The starting design was a 72-residue minibinder that laid two helices, joined by a loop, across the strands and neighboring helices of bacterial ribosome-binding factor A. Nothing here was measured: all structures and outcomes were computed predictions.

Target sequence: MCESTALLHYMQAAGSMMRQFKRSQRLGGQILRDISLLLERDLADVAPGMLTFTHVKLTNDLQHAKIYYSFLGTQENRRLVEEYLAREKWRIRSRIGKQLRVRNIPEIEFKFDPSIEEGLRIEQLLNEINSENTQE

Starting binder sequence: GITAEEVREALRFIAFRYRRLVEYHRSYGEEGVEEGALSEEEARELLREATDYYFRKFEQAERYLEELLREQ

In silico complex, binder last:
């Protein structure tokens, strides 16, 4: 009896942990897809270049989401996009929440993808092009 | 201005980065299966969705860089 009760308790705890981890993984993937589609047009009006979301790390309790991105374009235009993301964070979070249809919308944070060396080379090339375009 | 060779180099670099991202998502799904949080089918679906997204972004990058080349 006690062993059967303890086993049932372990099975229930394991099931709950798996359900929360599964939701975290699914919601993270859904956030990535939704934010990419949601912002595609808005970002075109902010600055030249192309923002790509790379992954989302959502905590297992579903309260915090780190949304990682990279940017193809000049450093100046990247700064403009980052300012846009910071300024619009409340609206973006709200729209993501509507798509997820969850009661508790995670706090979001935008993080630059740490593959920095590779991005810097492309950025330098694009900056050189922009400098030449302003040449009389 | 940018050359056609520089565009091809940039696209190879972008393809390399996106391949690394696909591998990240593969590992994430494999971890979920090992921990019993995902079925193998669910892990494959997550990987397919990520792969499709990066394929679309690669096509967009290709168009962006080719437009820059054409406009000069």

The binder's second helix followed a target strand, where binder Y53, Y54 and K57 hydrogen-bonded to the backbone of target F53, T54 and L51, respectively. Toward one end, binder E42 formed salt bridges with target K22 and R26, and binder E49 with target R33. Toward the other, binder A61, Y64 and L65 covered the patch around target M50 and L72. The first helix reached the target's C-terminal region, with binder A10 and F13 resting against target I122.

Each candidate was built from, and compared with, the best design so far, called the reference.

## Candidate 1: G36Y and Y53M

Swapped into the starting design, G36Y and Y53M were predicted to impair binding. Binder G36 had only grazed target M18, whereas binder Y53 had hydrogen-bonded to target S36 and the F53 backbone. The candidate could not be placed reliably on the target. Methionine lacks tyrosine's hydroxyl, which may have mattered, but replacing a flexible loop glycine could also have been costly.

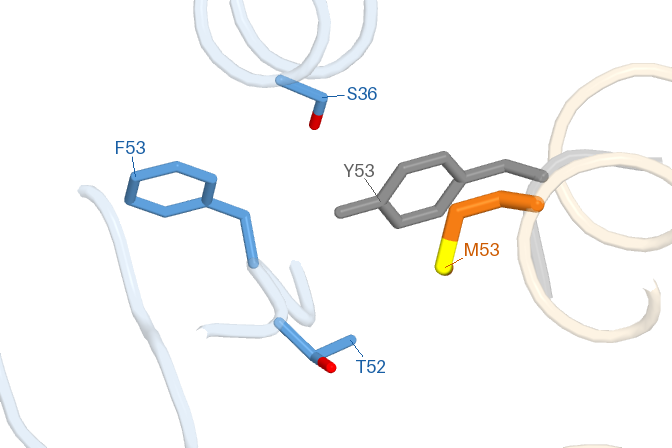
Y53M laid onto the reference pose, with the old side chain gray, the new one orange, and target S36, T52 and F53 blue. Dashes in these pictures mark polar contacts in a single prediction; the discussion ignores those that don't recur across predictions.

## Candidate 2: H25R and Y54W

Once H25R and Y54W were made, the binder was expected to grip more loosely than the reference. Binder H25 had been marginal, but binder Y54 had lain against target T52 and T54 and bonded to the T54 backbone. No dependable pose emerged. Tryptophan, though also aromatic, is larger and holds its hydrogen-bond donor elsewhere, so it may have fitted the strand poorly.

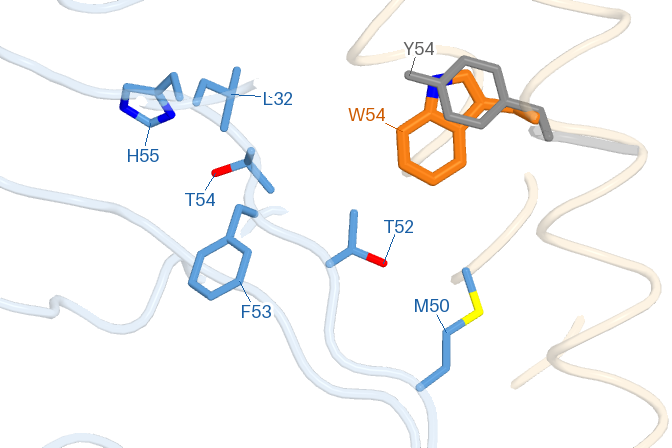
Y54W among target L32, M50 and T52 through H55.

## Candidate 3: F16R and S27R

Compared with the reference, the binder carrying F16R and S27R showed a predicted loss of affinity. Neither original residue had made steady contact with the target, and the new placement was uncertain, so the contacts did not explain the result.

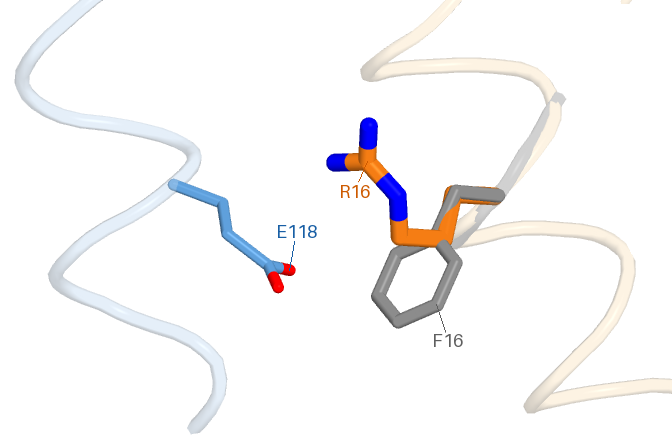
F16R overlaid on the reference pose near target E118.

## Candidate 4: I14F and Q60H

The predicted effect of I14F and Q60H was weaker binding. Binder I14 had touched target L72, and binder Q60 had hydrogen-bonded to target E40. Without a trustworthy pose, crowding by the phenyl ring and loss of the glutamine's bond both remained possible causes.

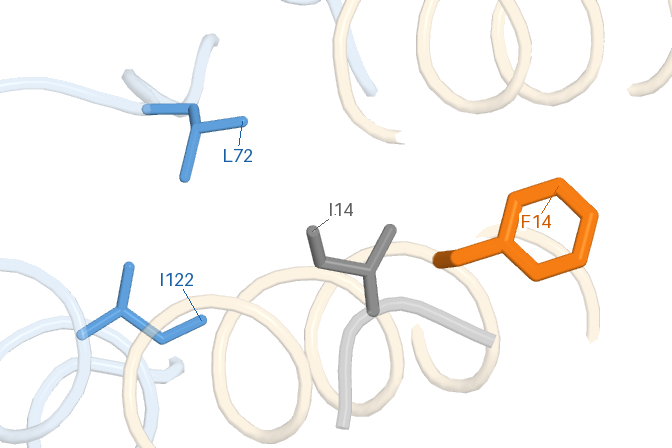
I14F superimposed on the reference pose beside target L72 and I122.

## Candidate 5: E6A, E35F and E42G

E6A, E35F and E42G were predicted to disfavor complex formation. Binder E6 had rested on target L125, E35 had brushed target M18 and F21, and E42 had paired with target K22 and R26. The new arrangement was unresolved. Glycine cannot form salt bridges and tends to destabilize helices, making E42G a plausible contributor, though it was not tested alone.

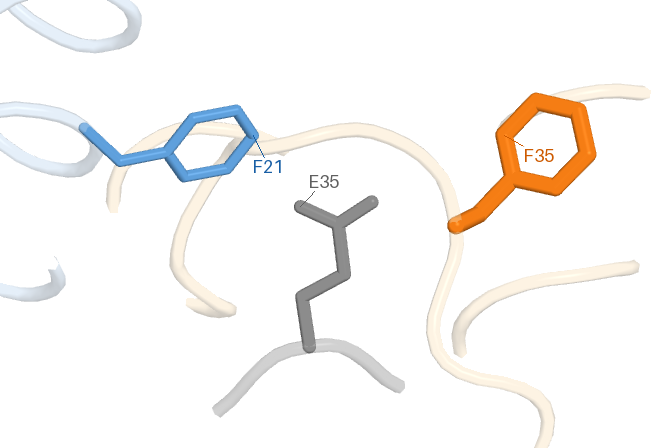
E35F placed on the reference pose next to target F21.

## Candidate 6: Y53W and Y64R

Introduced into the reference, Y53W and Y64R impaired modelled binding. Binder Y53 had bonded to the central target strand, while binder Y64 had covered target G49 and L72. No clear binding mode remained. Tryptophan probably could not reproduce the hydroxyl's geometry, and charged arginine may have suited the nonpolar patch poorly.

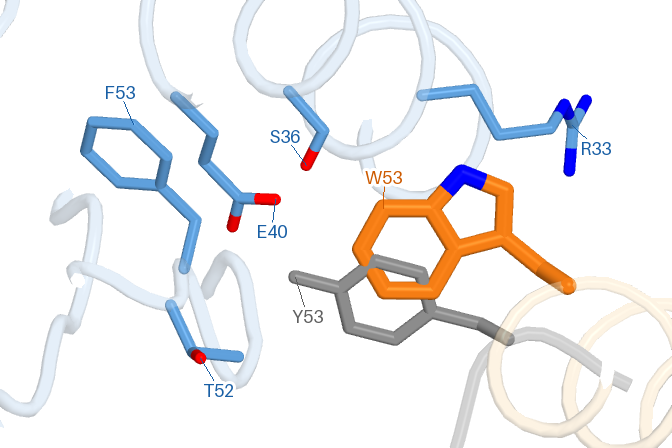
Y53W with target R33, S36, E40, T52 and F53.

## Candidate 7: Y18L and Y28S

With Y18L and Y28S in place, the binder was expected to hold the target more loosely. Binder Y18 had contacted and hydrogen-bonded to target T52, and binder Y28 had leaned on target Q25. The shorter replacements may have failed to reach these partners, although the pose was too uncertain to tell.

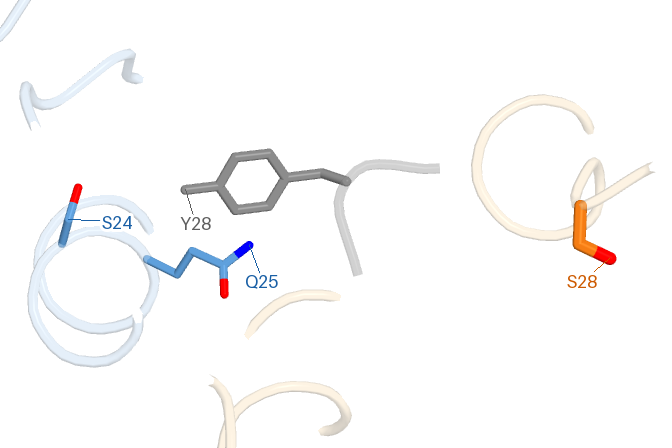
Y28S overlaid on the reference pose near target S24 and Q25.

## Candidate 8: Y53S and Y64H

Relative to the reference, the binder carrying Y53S and Y64H lost predicted affinity. It also lacked a reliable pose. Serine kept a hydroxyl at binder position 53, but probably not the reach that had taken tyrosine to target S36 and F53. Histidine at 64 offered a smaller, more polar ring than the one that had covered target G49 and L72.

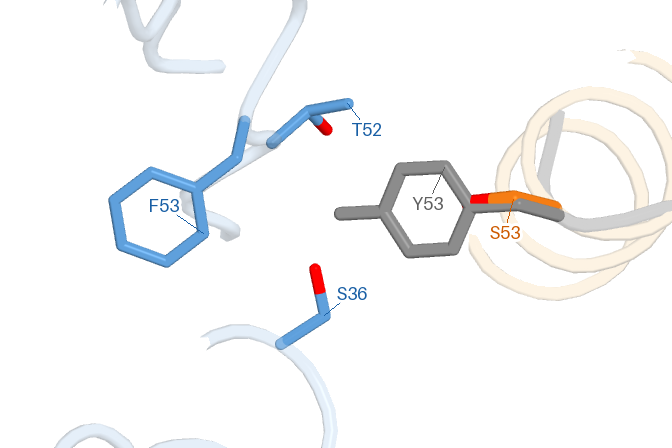
Y53S laid onto the reference pose beside target S36, T52 and F53.

## Candidate 9: Q60R and Y64L

The computed effect of Q60R and Y64L was that binding weakened. Arginine could in principle pair with target E40, the partner of binder Q60, while leucine removed the flat ring lying over target G49 and L72. The modelled complex was too doubtful to show what either did.

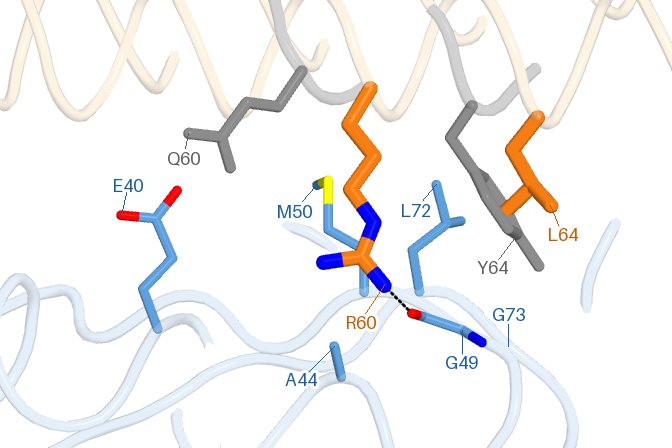
Q60R and Y64L with target E40, G49, M50 and L72.

## Candidate 10: R17K and K57Q

R17K and K57Q were predicted to favor complex formation. Binder R17 had only skimmed target S70, D113 and S115, whereas K17 settled against target I116. Binder Q57 kept the lysine's contacts with target M50, T52 and the L51 backbone, and added a hydrogen bond to T52. An amide can both donate and accept such bonds, which may have suited this strand. Either substitution could have helped, and both entered the new reference.

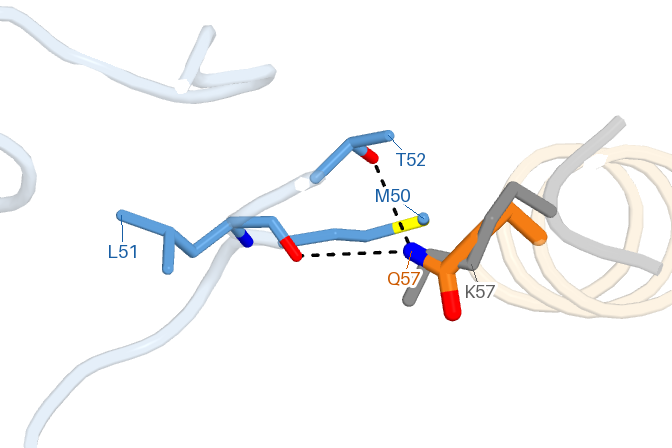
K57Q against target M50, L51 and T52.

## Candidate 11: I2W, Y28L and E49Q

Swapped into the new reference, I2W, Y28L and E49Q impaired predicted binding. In that reference, binder I2 had no steady partner and E49 only grazed target R33, but binder Y28 still lay against target Q25. The candidate's placement was unreliable. As in candidate 7, losing the Y28 ring may have mattered, though neither case isolated it.

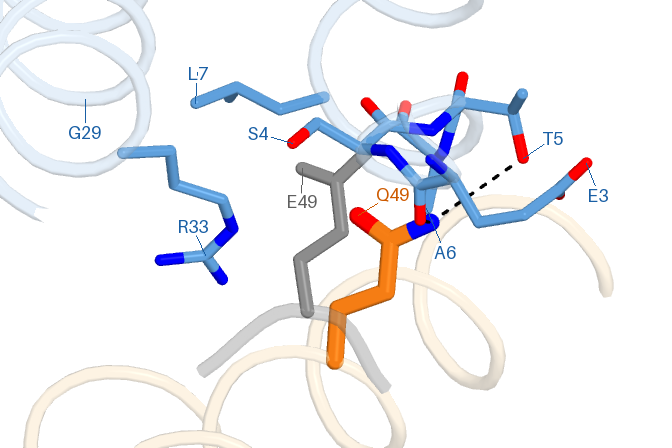
E49Q with target G29, R33 and E3 through L7.

## Candidate 12: E6D, G29L and Q60R

Once E6D, G29L and Q60R were made, the binder was expected to grip far more tightly. Binder E6 had by now only brushed target L125, whereas D6 formed a salt bridge with target R121. Binder R60 kept the glutamine's contact with target M50 and added a salt bridge to target E40. Binder L29 found no steady partner, although leucine favors a helix more than glycine does, and binder L46 gained contact with target G29.

The new charge pairs offered a plausible explanation, and all three substitutions were carried forward. Q60R had also appeared in candidate 9, which cast suspicion on Y64L there, although the backgrounds differed.

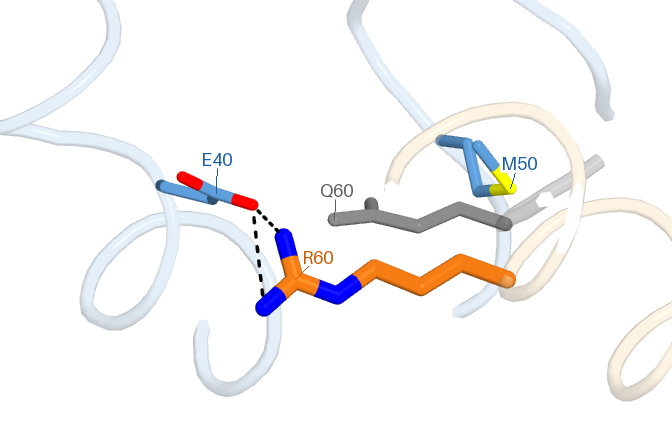
Q60R beside target E40 and M50.

## Candidate 13: F13I, A37Y and R56K

Compared with the reference, the binder carrying F13I, A37Y and R56K showed a large predicted loss of affinity. Binder I13 retained the phenylalanine's contact with target L120, and binder Y37 added target M18 and F21 to the alanine's contact with K22. However, binder K56 scarcely reached target E40, with which R56 had formed a salt bridge. Binder Y24 also left target H55, and hydrogen bonds from binder Y28 and E35 to target Q25 and K22 disappeared. These losses apparently outweighed the broader loop contact.

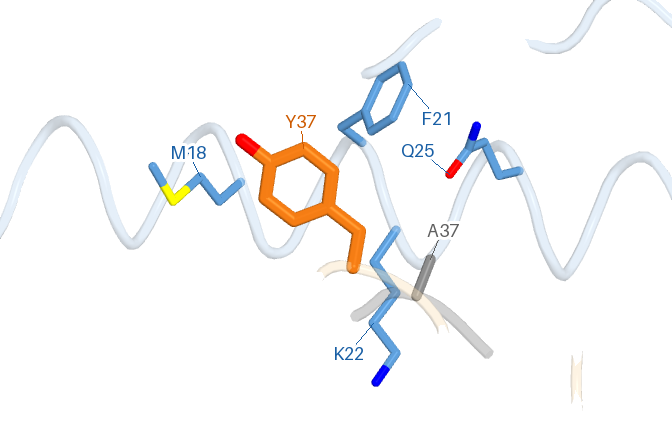
A37Y among target M18, F21, K22 and Q25.

## Candidate 14: F13H and A37L

The predicted effect of F13H and A37L was stronger binding. Binder F13 had simply rested on target L120. H13 lay against both G119 and L120 and hydrogen-bonded to the backbone of target I116 and E118, as a phenyl ring cannot. Binder L37 exchanged the alanine's contact with target K22 for the nonpolar M17 and F21.

The pose also shifted. Binder Y18 moved from target T52 to I116, binder K17 and Y28 gained target S115 and F21, respectively, and binder Y24 left target H55. The gain could not be assigned to one substitution, and this candidate became the reference.

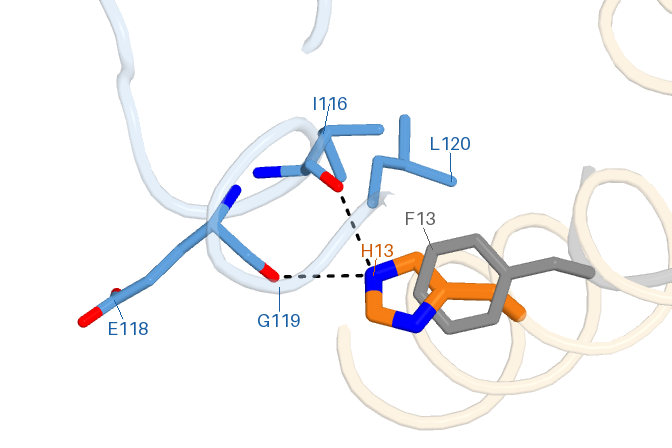
F13H with target I116, E118, G119 and L120.

## Candidate 15: L37A, R60Q and E66L

L37A, R60Q and E66L were predicted to disfavor complex formation strongly. Binder L37 had engaged target M17 and F21, while binder R60 had engaged target E40, M50 and the L51 backbone. Binder E66 had no lasting contact. No credible pose remained, plausibly because the two reversions weakened separate parts of the interface at once.

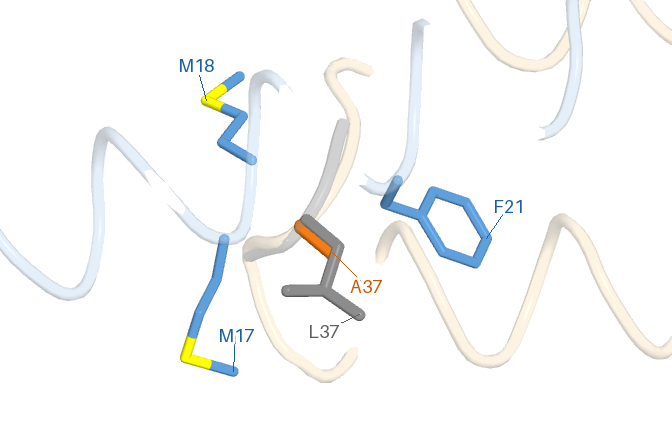
L37A superimposed on the reference pose near target M17, M18 and F21.

## Candidate 16: R56N and Y64I

Placed in the reference, R56N and Y64I greatly impaired modelled binding. Binder R56 now only grazed target R33, and N56 had no steady partner. Binder Y64 had spanned target G49, M50 and L72, but I64 reached only M50. Although binder Y53 gained a hydrogen bond to target S36, binder R60 lost its salt bridge, and binder A10 and H13 lost contact with target I122 and G119. The broad tyrosine ring may therefore have helped seat the whole binder.

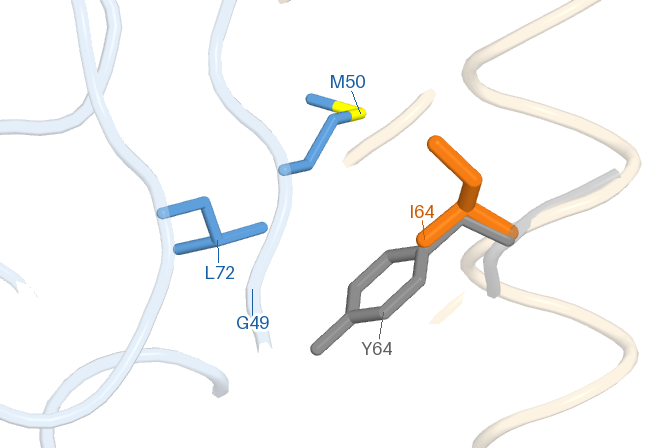
Y64I beside target G49, M50 and L72.

## Candidate 17: I14W and K17L

With I14W and K17L made, the binder was expected to grip much more loosely. Binder W14 contacted target M50, L72 and I116, where I14 had hardly reached L72, and binder Y18 regained target T52. Yet binder L17 kept only target I116, giving up the lysine's contact and backbone bond with S115. Binder H13 lost its backbone bonds too, and binder A10 left target I122. Added nonpolar contact seemingly could not compensate for the disrupted hydrogen bonds.

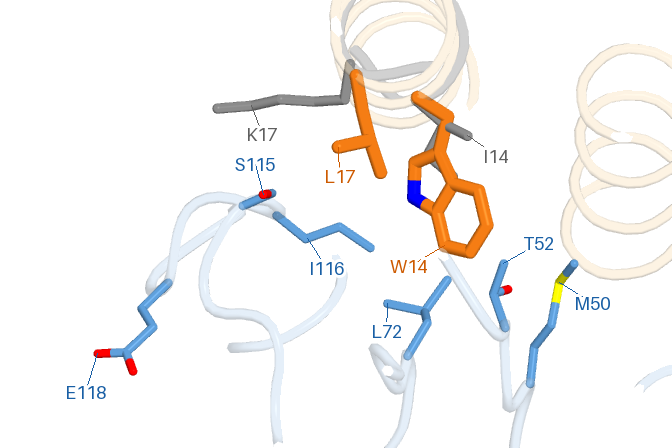
I14W and K17L with target M50, L72, S115, I116 and E118.

## Candidate 18: R56Y and E59R

Against the reference, the binder carrying R56Y and E59R showed essentially no change in predicted affinity. Binder Y56 traded a glancing contact with target R33 for a hydrogen bond to E40, while binder position 59 remained unengaged. Binder Q57 gained a bond to target S36, and binder I2 moved from target I122 to I129. The new bonds brought no evident advantage, and the reference was retained.

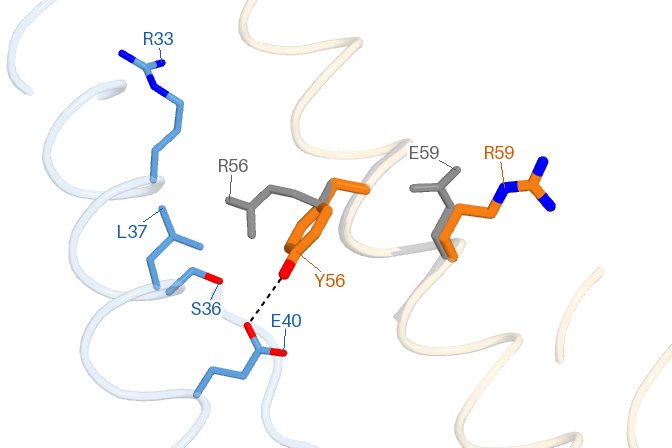
R56Y and E59R with target R33, S36, L37 and E40.

## Candidate 19: L29Q and R60Y

The computed effect of L29Q and R60Y was much weaker binding. Binder position 29 only brushed target Q25 in either form. Binder Y60 merely grazed target M50, losing the arginine's salt bridge to target E40 and its bond to the L51 backbone. Elsewhere, binder I2 gained target I129 and binder H13 lost target G119. Removal of the long, charged arginine seemed the likelier cause, though it was not isolated.

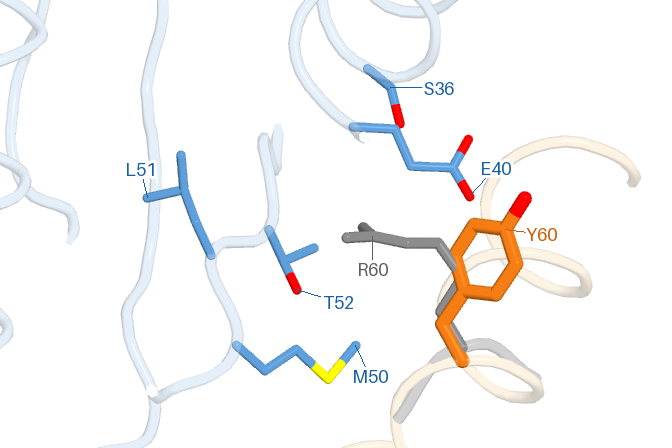
R60Y among target S36, E40, M50, L51 and T52.

## The final design and the target's preferences

Candidate 14 was the best design overall, with far stronger predicted binding than the start. It carried E6D, F13H, R17K, G29L, A37L, K57Q and Q60R.

Final binder sequence: GITAEDVREALRHIAFKYRRLVEYHRSYLEEGVEEGLLSEEEARELLREATDYYFRQFERAERYLEELLREQ

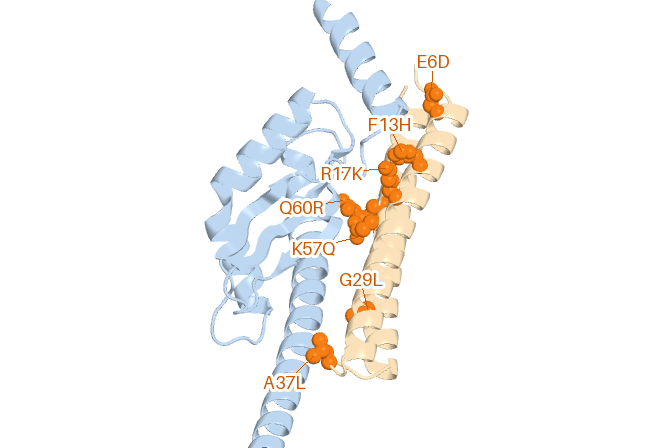
The final complex, with the target pale blue, the binder pale orange, and side chains that differ from the start as orange spheres.

The predictions favored a binder whose side chains hydrogen-bonded to exposed target backbone. Binder Y53, Y54 and R60 did so along target L51 to T54, with binder Q57 resting on target T52 between them. Binder H13 and K17 did the same around target S115 to E118. Complementary charges surrounded these sites, with binder D6, E42, E49 and R60 facing target R121, K22, R33 and E40, respectively. The nonpolar patches favored a broad ring at binder position 64, over target G49, M50 and L72, and binder L37 and Y28 around target F21.

Because substitutions always came in groups, these preferences remained inferences. Within that limit, the predictions argued against replacing the binder's tyrosines at 28, 53, 54 and 64, removing the charge at 60, or adding hydrophobic bulk at 14 and 17 at the expense of hydrogen bonds to the target backbone.